The target was a DUF2383 domain-containing protein.

Target sequence: MNNKDNVVIEELNSLLEGNYMAIHGYERYIQHVKDPNIKKELQRIQQEHKQNSALIAERIQNLGGVPVDGPGFMGSMAEVMNKFKGTSDDTEFILKDAAESENKGIKMAEELVRGDLDDESRKVVEKILDVNRKHVSQLNNLLQ

Starting minibinder sequence: MSKEERRRARNLRLVRLFWDESIDKTPELLERIKAYLEEVKDDPKLAGVAEAMIIHIEETLAAR

Folding the sequences together gives this model.
């Protein structure tokens, strides 16, 4: 098996884990937010993360890898951090937390694009980036 | 670089990038988090996370 493909598969699986983490994070936001219009927007964003997870998983399969099926390391990290994190049902807190998380996902995807990706993997990650940047704009608009 | 060394480097990069900024980075809180991580590092579910987070906490404390 090609060492370059193994590295790309590992990087895409890390991105996929982050995307599953986003799905779980939006589930928590959706369960706590009171405003039905904001809830509906968060649900739409969560669905787009689900669609992106499917795209990443398919690319991993086409590289000969096995896509992860959950948040993995990212989920375990979140479990630890949640023990020491304050919680709030405040809408402004939720939207800011979501936007911060999306920005971190953007930084991860930007690092992958700058790396040594084959053309098809690059196309997938660039689509993920476009979607995540749209989410940040949507969240910031809700904060106005 | 071995597969295990790449995994550890990736874990540390992920902790640095995805650290939840709503958690205050005061020395007192970081030491409490580190103490918890030392208690759970033998749990196979958390061992990789504990290793990486302890390194990041130590880096943060040293840079103060």
């Amino acid at each position: 098996m090609n060492n370059k493909d193994n590295v790309v598969i590992e990087e895409l699986n890390s991105l996929l884990e982050g995307n599953y983490m986003a799905i779980h994070g939006y589930e928590r936001y959706i369960q706590h937010v009171k405003d039905p219009n904001i809830k509906k927007e968060l649900q739409r964003i969560q669905q787009e993360h689900k669609q992106n997870s499917a795209l990443i998983a398919e690319r991993i399969q086409n590289l000969g890898g096995v896509p992860v099926d959950g948040p993995g390391f990212m989920g375990s990290m979140a479990e630890v951090m949640n023990k020491f994190k304050g919680t709030s049902d405040d809408t402004e807190f939720i939207l800011k937390d979501a936007a911060e998380s999306e920005n971190k996902g953007i930084k991860m995807a930007e690092e992958l694009v700058r790396g040594d990706l084959d053309d098809e993997s690059r196309k997938v990650v660039e689509k993920i980036l476009d979607v995540n940047r749209k989410h940040v704009s949507q969240l910031n608009n809700l904060l106005q | 670089m071995s597969k295990e060394e790449r995994r550890r480097a990736r874990n540390l990069r992920l902790v640095r990038l995805f650290w939840d900024e709503s958690i205050d980075k005061t020395p007192e809180l970081l030491e409490r988090i580190k103490a918890y991580l030392e208690e759970v590092k033998d749990d196979p579910k958390l061992a990789g996370v504990a290793e990486a987070m302890i390194i990041h906490i130590e880096e943060t404390l040293a840079a103060r």

Structures and changes in binding alike were predicted by computer, and none was measured in the lab.

Mutating binder Tyr36 to Asp gave a complex predicted to be tighter than the starting one. Tyr36, on helix 3, had lain against target Val80, Lys83 and Phe84, whereas Asp reached only Phe84. The smaller footprint did not explain the gain. This mutant became the parent.

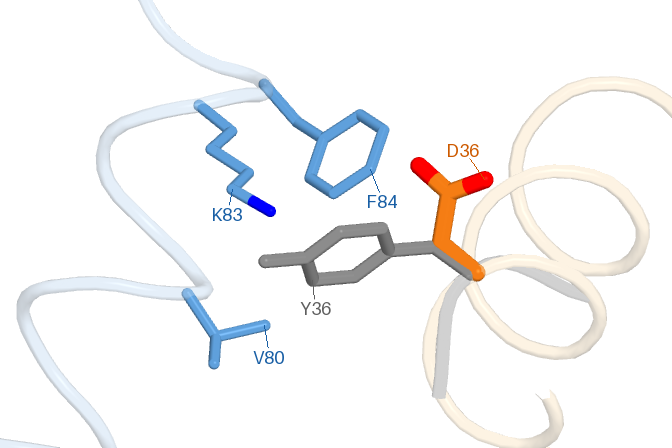
Tyr36 to Asp, with the old side chain in gray, the new one in orange, and target Val80, Lys83 and Phe84 in blue. Only one of the repeated predictions is pictured each time, with dashes for its possible hydrogen bonds; a bond that most other predictions lack is treated as absent in the text.

Leu37 to Phe with Lys45 to Gln appeared to leave predicted affinity far lower. Phe37 met target Val80 as Leu had, while loop residue 45 lost its faint contact with target Ser76 and Glu79. Binder Met53 shifted from target Val80 to Met77, so the larger ring may have disturbed nearby packing. Neither mutation was kept.

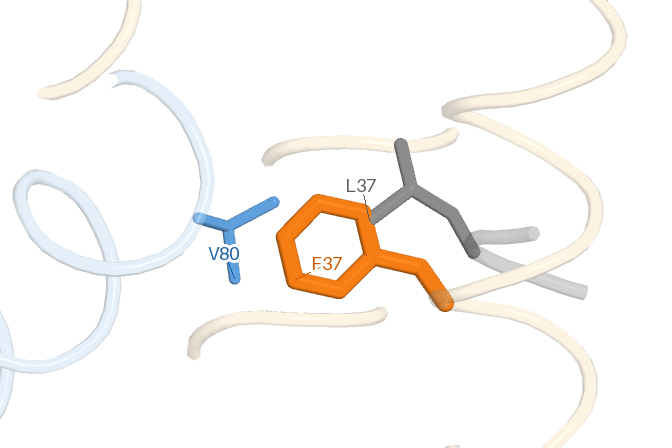
Leu37 to Phe beside target Val80.

Val49 to Tyr with Met53 to Ile made a much weaker predicted binder and was dropped. On the parent's helix 4, Val49 sat against target Phe73, Ser76 and Met77, and Met53 against target Val80 and Met81. The mutant could not be placed reliably. Tyr may have been too bulky, though its effect was not isolated.

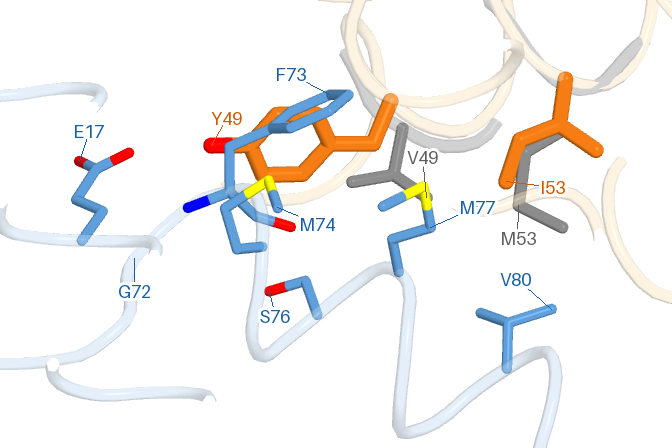
Val49 to Tyr and Met53 to Ile, laid onto the parent's pose, near target Phe73, Ser76, Met77 and Val80.

Together, Leu14 to Phe, Ile23 to Lys and Leu37 to Ser were computed to be strongly affinity-reducing. Leu14 had touched target Phe73, Met74 and Met108, Ile23 target Met81, and Leu37 target Val80. No dependable binding geometry emerged, perhaps because Lys and Ser suited their nonpolar partners poorly. The parent stayed.

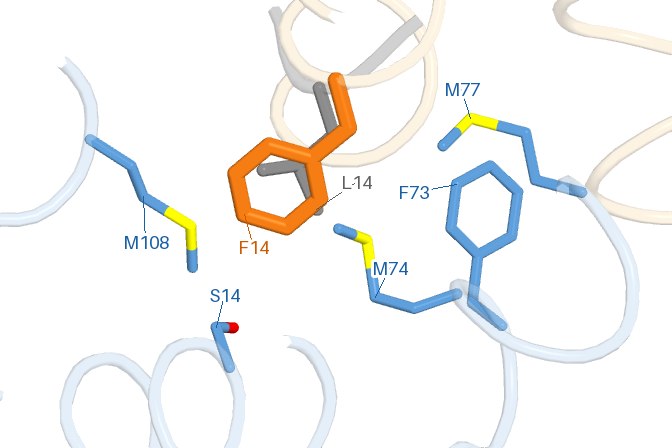
Leu14 to Phe among target Ser14, Phe73, Met74, Met77 and Met108.

The mutant carrying Leu17 to His and Asp20 to Ile was predicted to bind far less tightly than the parent and was discarded. Its position on the target was uncertain. Leu17 had rested on target Lys107 and Met108, a fit that polar His might spoil, and Ile could not reproduce the salt bridge from Asp20 to target Lys85.

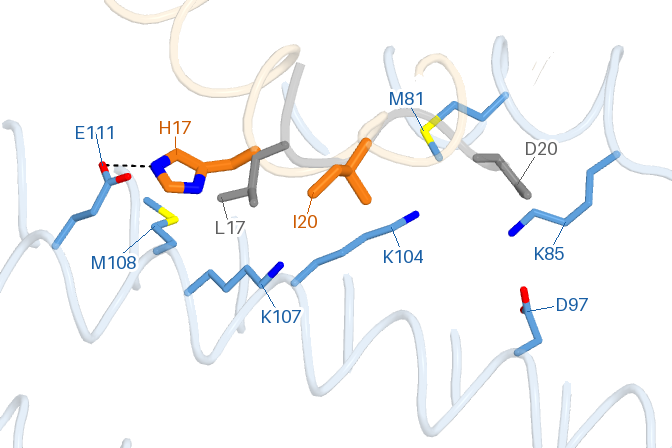
Leu17 to His and Asp20 to Ile near target Lys85, Asp97, Lys107 and Met108.

Leu14 to Met, Phe18 to Tyr and Asp20 to Thr seemed to leave modelled affinity much lower. On helix 1, Met14 kept the partners of Leu. Tyr18 gained a backbone hydrogen bond with target Lys104 but lost target Gly105 and Met108, possibly because its hydroxyl suited this methionine-rich site poorly. In the loop, Thr20 gave up target Lys85. All three were set aside.

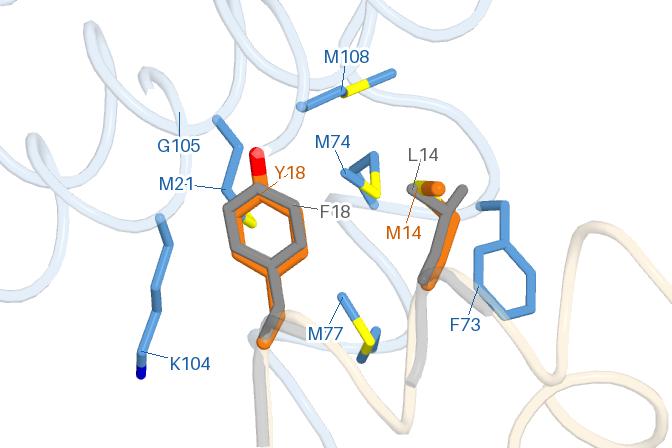
Phe18 to Tyr and Leu14 to Met among target Met21, Met74, Met77, Lys104 and Met108.

Arg6 to Met left the design a far weaker binder in the prediction. Arg6, on helix 1, had formed a salt bridge with target Glu10, which neutral Met cannot do. The mutant had no well-defined placement, suggesting that this charge pair helped to position the helix. Arg6 was retained.

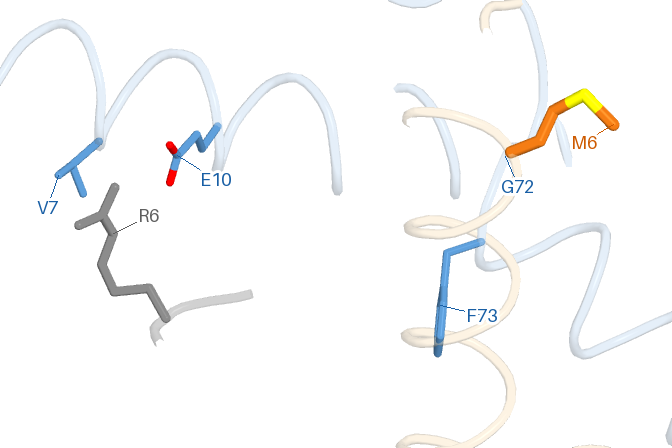
Arg6 to Met, laid onto the parent's pose, near target Val7 and Glu10.

Phe18 to Trp with Gly48 to Glu was predicted to be affinity-enhancing. Trp kept the contacts of Phe with target Met21, Met74, Met77, Lys104, Gly105 and Met108, adding Ser101 and a backbone hydrogen bond with Lys104. Residue 48, on helix 4, only grazed target Phe73 before and after. The larger ring was therefore the likelier cause, though untested alone. Both mutations entered the parent.

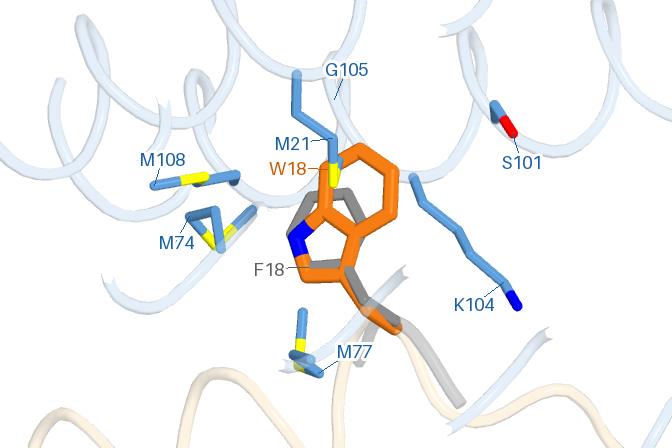
Phe18 to Trp among target Met21, Met74, Met77, Ser101, Lys104 and Met108.

With Arg10 to Glu and Leu17 to Ser, the modelled complex was less tight, and the parent was kept. Arg10 had hydrogen-bonded to target Ser14 and paired with target Glu17, whereas Glu brought a like charge to this acidic patch and only brushed Ser14. The small Ser17 no longer reached target Lys107 or Met108. Either loss could have mattered.

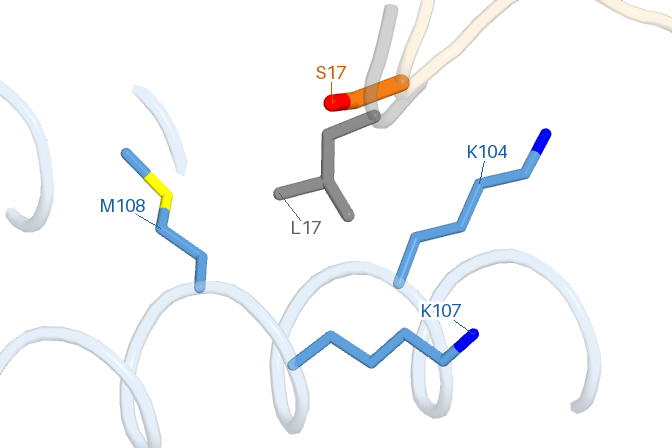
Leu17 to Ser near target Lys104, Lys107 and Met108.

Ile33 to Val with Asp36 to Tyr appeared to leave computed affinity higher, and both were carried forward. On helix 3, Val33 still touched target Phe84, and the restored Tyr36 again covered target Val80 and Lys83 as well as Phe84. Since removing Tyr had earlier helped, its value may have depended on the smaller neighbour or on the intervening mutations.

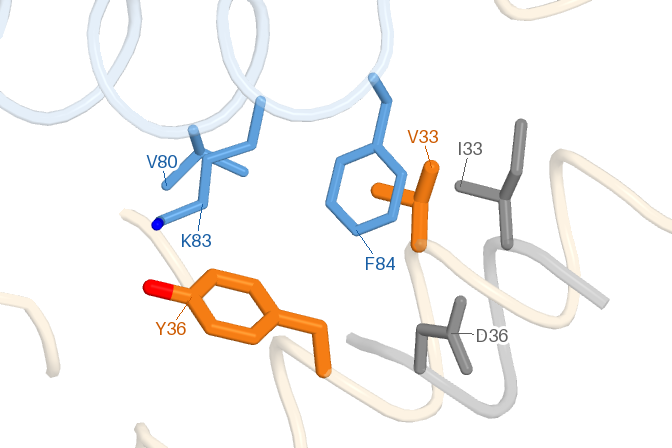
Asp36 to Tyr and Ile33 to Val beside target Val80, Lys83 and Phe84.

Leu14 to Phe with Tyr36 to Phe produced a much weaker predicted binder and was rejected. Phe14 traded target Phe73 for target Ser14, and Phe36, lacking the hydroxyl, lost target Val80. Binder Val15, Leu17 and Trp18 each shed a contact too, hinting that helix 1 sat less snugly.

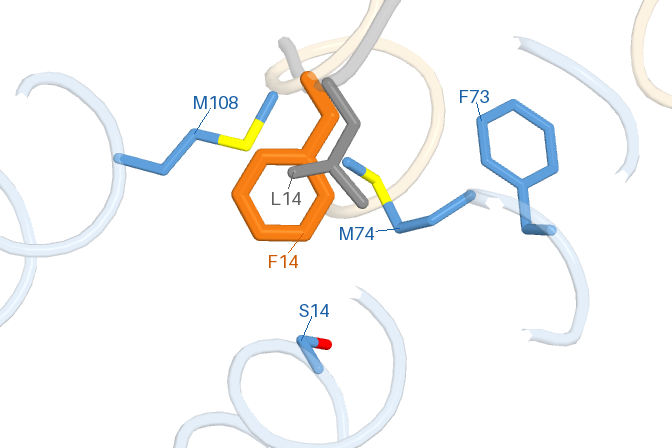
Leu14 to Phe among target Ser14, Phe73, Met74 and Met108.

Arg13 to Gly with Val49 to Ile was modelled as a strongly affinity-reducing change and was not kept. Ile49 had the same partners as Val, but Gly13 lost the salt bridge to target Glu11, and Trp18 lost its hydrogen bond with target Lys104. Gly also favors helices poorly, so it may have loosened helix 1.

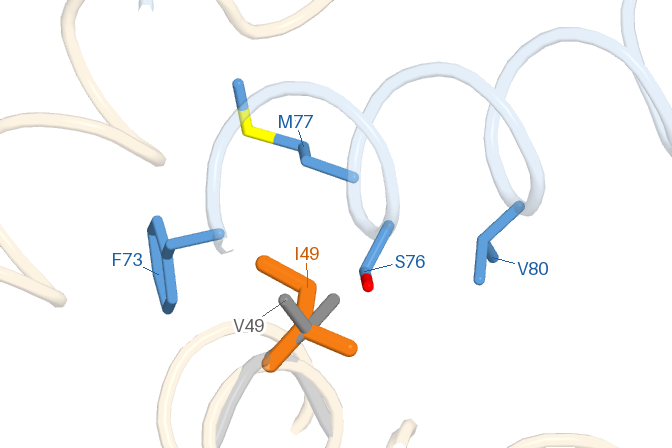
Val49 to Ile near target Phe73, Ser76, Met77 and Val80.

The mutant combining Leu14 to Arg and Ala52 to Ile was expected to bind less tightly than the parent, which stayed. Arg14 left target Phe73 and Met108 for hydrogen bonds to target Ser14 and a salt bridge with target Glu17, while Ile52, on helix 4, settled against target Phe73. These gains may not have repaid the lost packing and a broken backbone hydrogen bond between Trp19 and target Lys104.

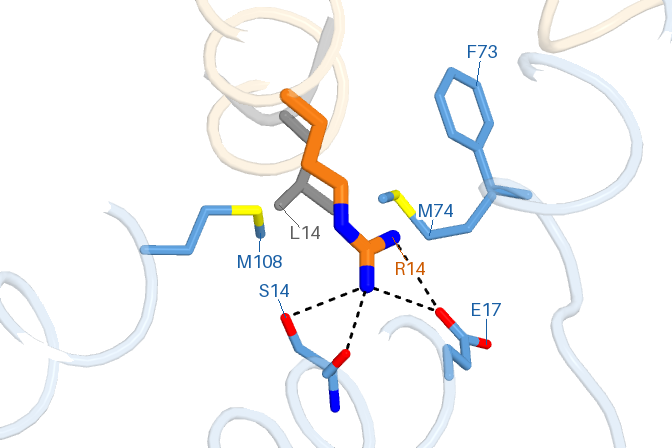
Leu14 to Arg among target Ser14, Glu17, Phe73, Met74 and Met108.

Val15 to Ile with Val49 to Leu seemed to leave predicted affinity lower. Leu49 additionally reached target Val80, but Ile15 lost target Met77 and Trp18 lost target Met108. Both mutations added bulk over target Phe73, which might have pushed helix 1 away. Both valines were retained.

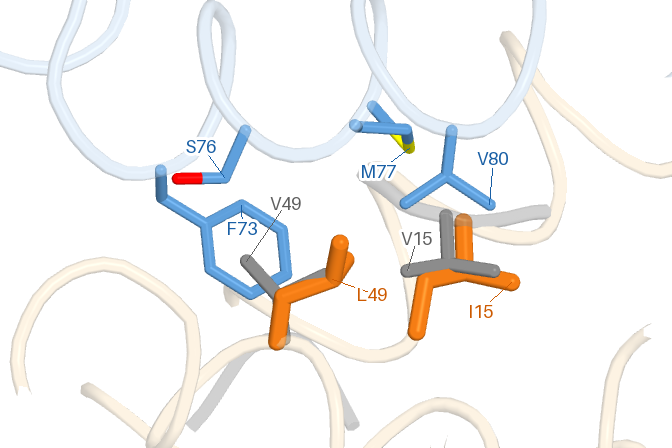
Val49 to Leu and Val15 to Ile near target Phe73, Ser76, Met77 and Val80.

Leu14 to Met with Asp20 to Asn left a binder computed to be about as good as the parent, which it did not replace. Met14 lost target Phe73, and Asn20 touched target Lys85 without a salt bridge. That bridge appeared dispensable here, although new pairings of binder Arg10 with target Glu10 and Glu11 may have compensated.

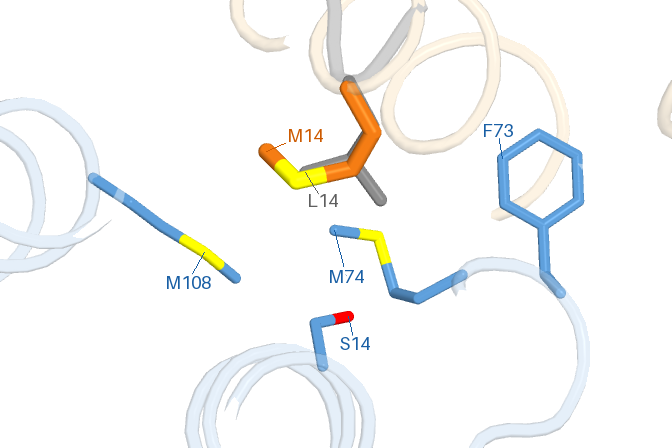
Leu14 to Met among target Ser14, Phe73, Met74 and Met108.

Leu14 to Phe, Pro27 to Glu and Leu29 to Arg were together predicted to reduce affinity sharply and were dropped. Phe14 again exchanged target Phe73 for target Ser14. On helix 3, charged Arg29 only skimmed target Phe84, where Leu had packed. Residue 27 had no lasting target contact either way, so any effect there was probably through the binder's fold.

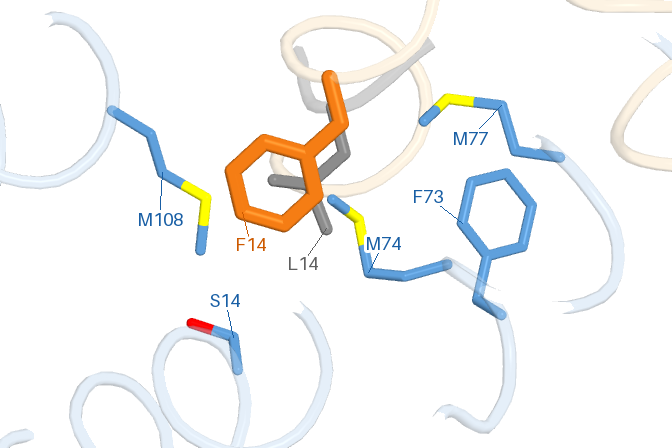
Leu14 to Phe near target Ser14, Phe73, Met74, Met77 and Met108.

With Arg13 to Lys, Leu14 to Phe and Asp20 to Pro, the modelled complex was about as tight as the parent's, and the parent stood. Lys13 paired with target Glu111 instead of Glu11, and Pro20 lay against target Met81 and Lys85 with no salt bridge. This time Phe14 kept target Phe73 while adding Ser14, so Phe was evidently tolerable in some settings.

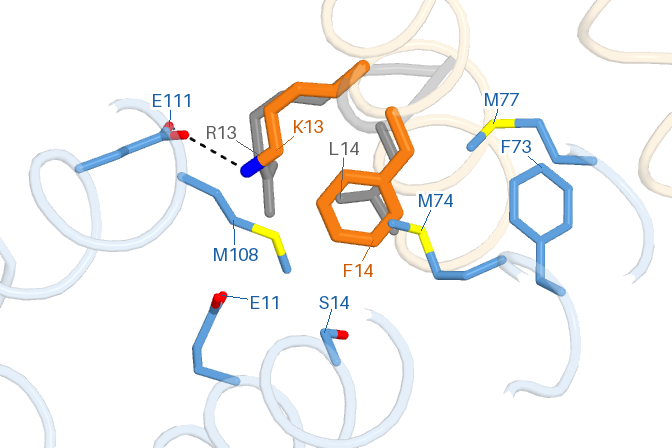
Leu14 to Phe and Arg13 to Lys near target Glu11, Ser14, Phe73, Met108 and Glu111.

Leu14 to Asn, Ile23 to Leu and Leu37 to Met appeared to leave predicted affinity higher. Asn14 gave up target Phe73 and Met108, kept Met74 and hydrogen-bonded to target Ser14. Leu23, on helix 2, extended from target Met81 to Phe84 and Lys85, while Met37 stayed on target Val80. Binder Arg10 also gained salt bridges with target Glu10 and Glu11. Better polar pairing and broader packing may both have contributed, and all three mutations were kept.

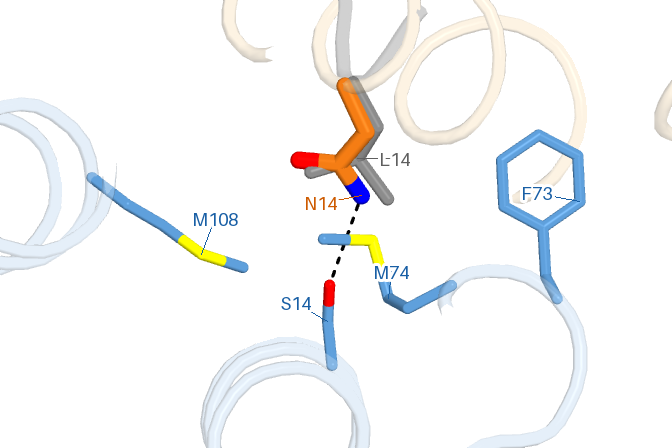
Leu14 to Asn among target Ser14, Phe73, Met74 and Met108.

This mutant was the best overall, predicted to bind far better than the start. It carried Leu14 to Asn, Phe18 to Trp, Ile23 to Leu, Ile33 to Val, Leu37 to Met and Gly48 to Glu.

Final sequence: MSKEERRRARNLRNVRLWWDESLDKTPELLERVKAYMEEVKDDPKLAEVAEAMIIHIEETLAAR

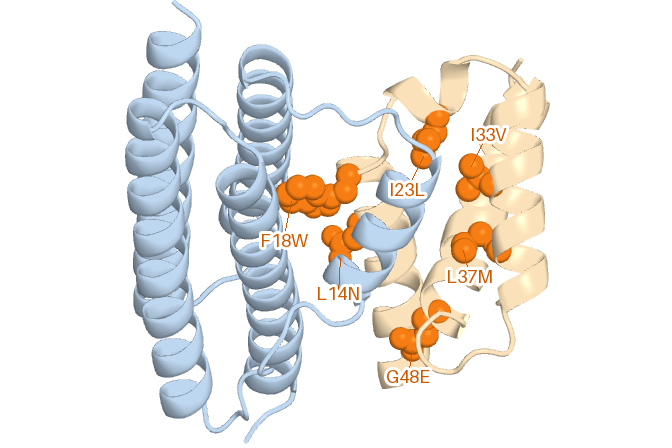
The final complex, with the target pale blue, the binder pale orange, and side chains that differ from the start as orange spheres.

The predictions favored a large aromatic, Trp, at binder position 18 among the target's methionines, with Leu17 beside it. They favored positive side chains at 6, 10 and 13 facing the target's glutamates, small Val at 15 and 49 over target Phe73 and Met77, and nonpolar side chains at 23, 29, 33, 37 and 53 along target Val80, Met81 and Phe84. Positions 14, 20 and 36 depended more on context, and ended as Asn, Asp and Tyr. The changes to avoid were removing positive charge from helix 1, enlarging residue 49, and putting polar or charged groups at 17, 23, 29 or 37, although, apart from Arg6, these cautions rested on mutants with several mutations at once.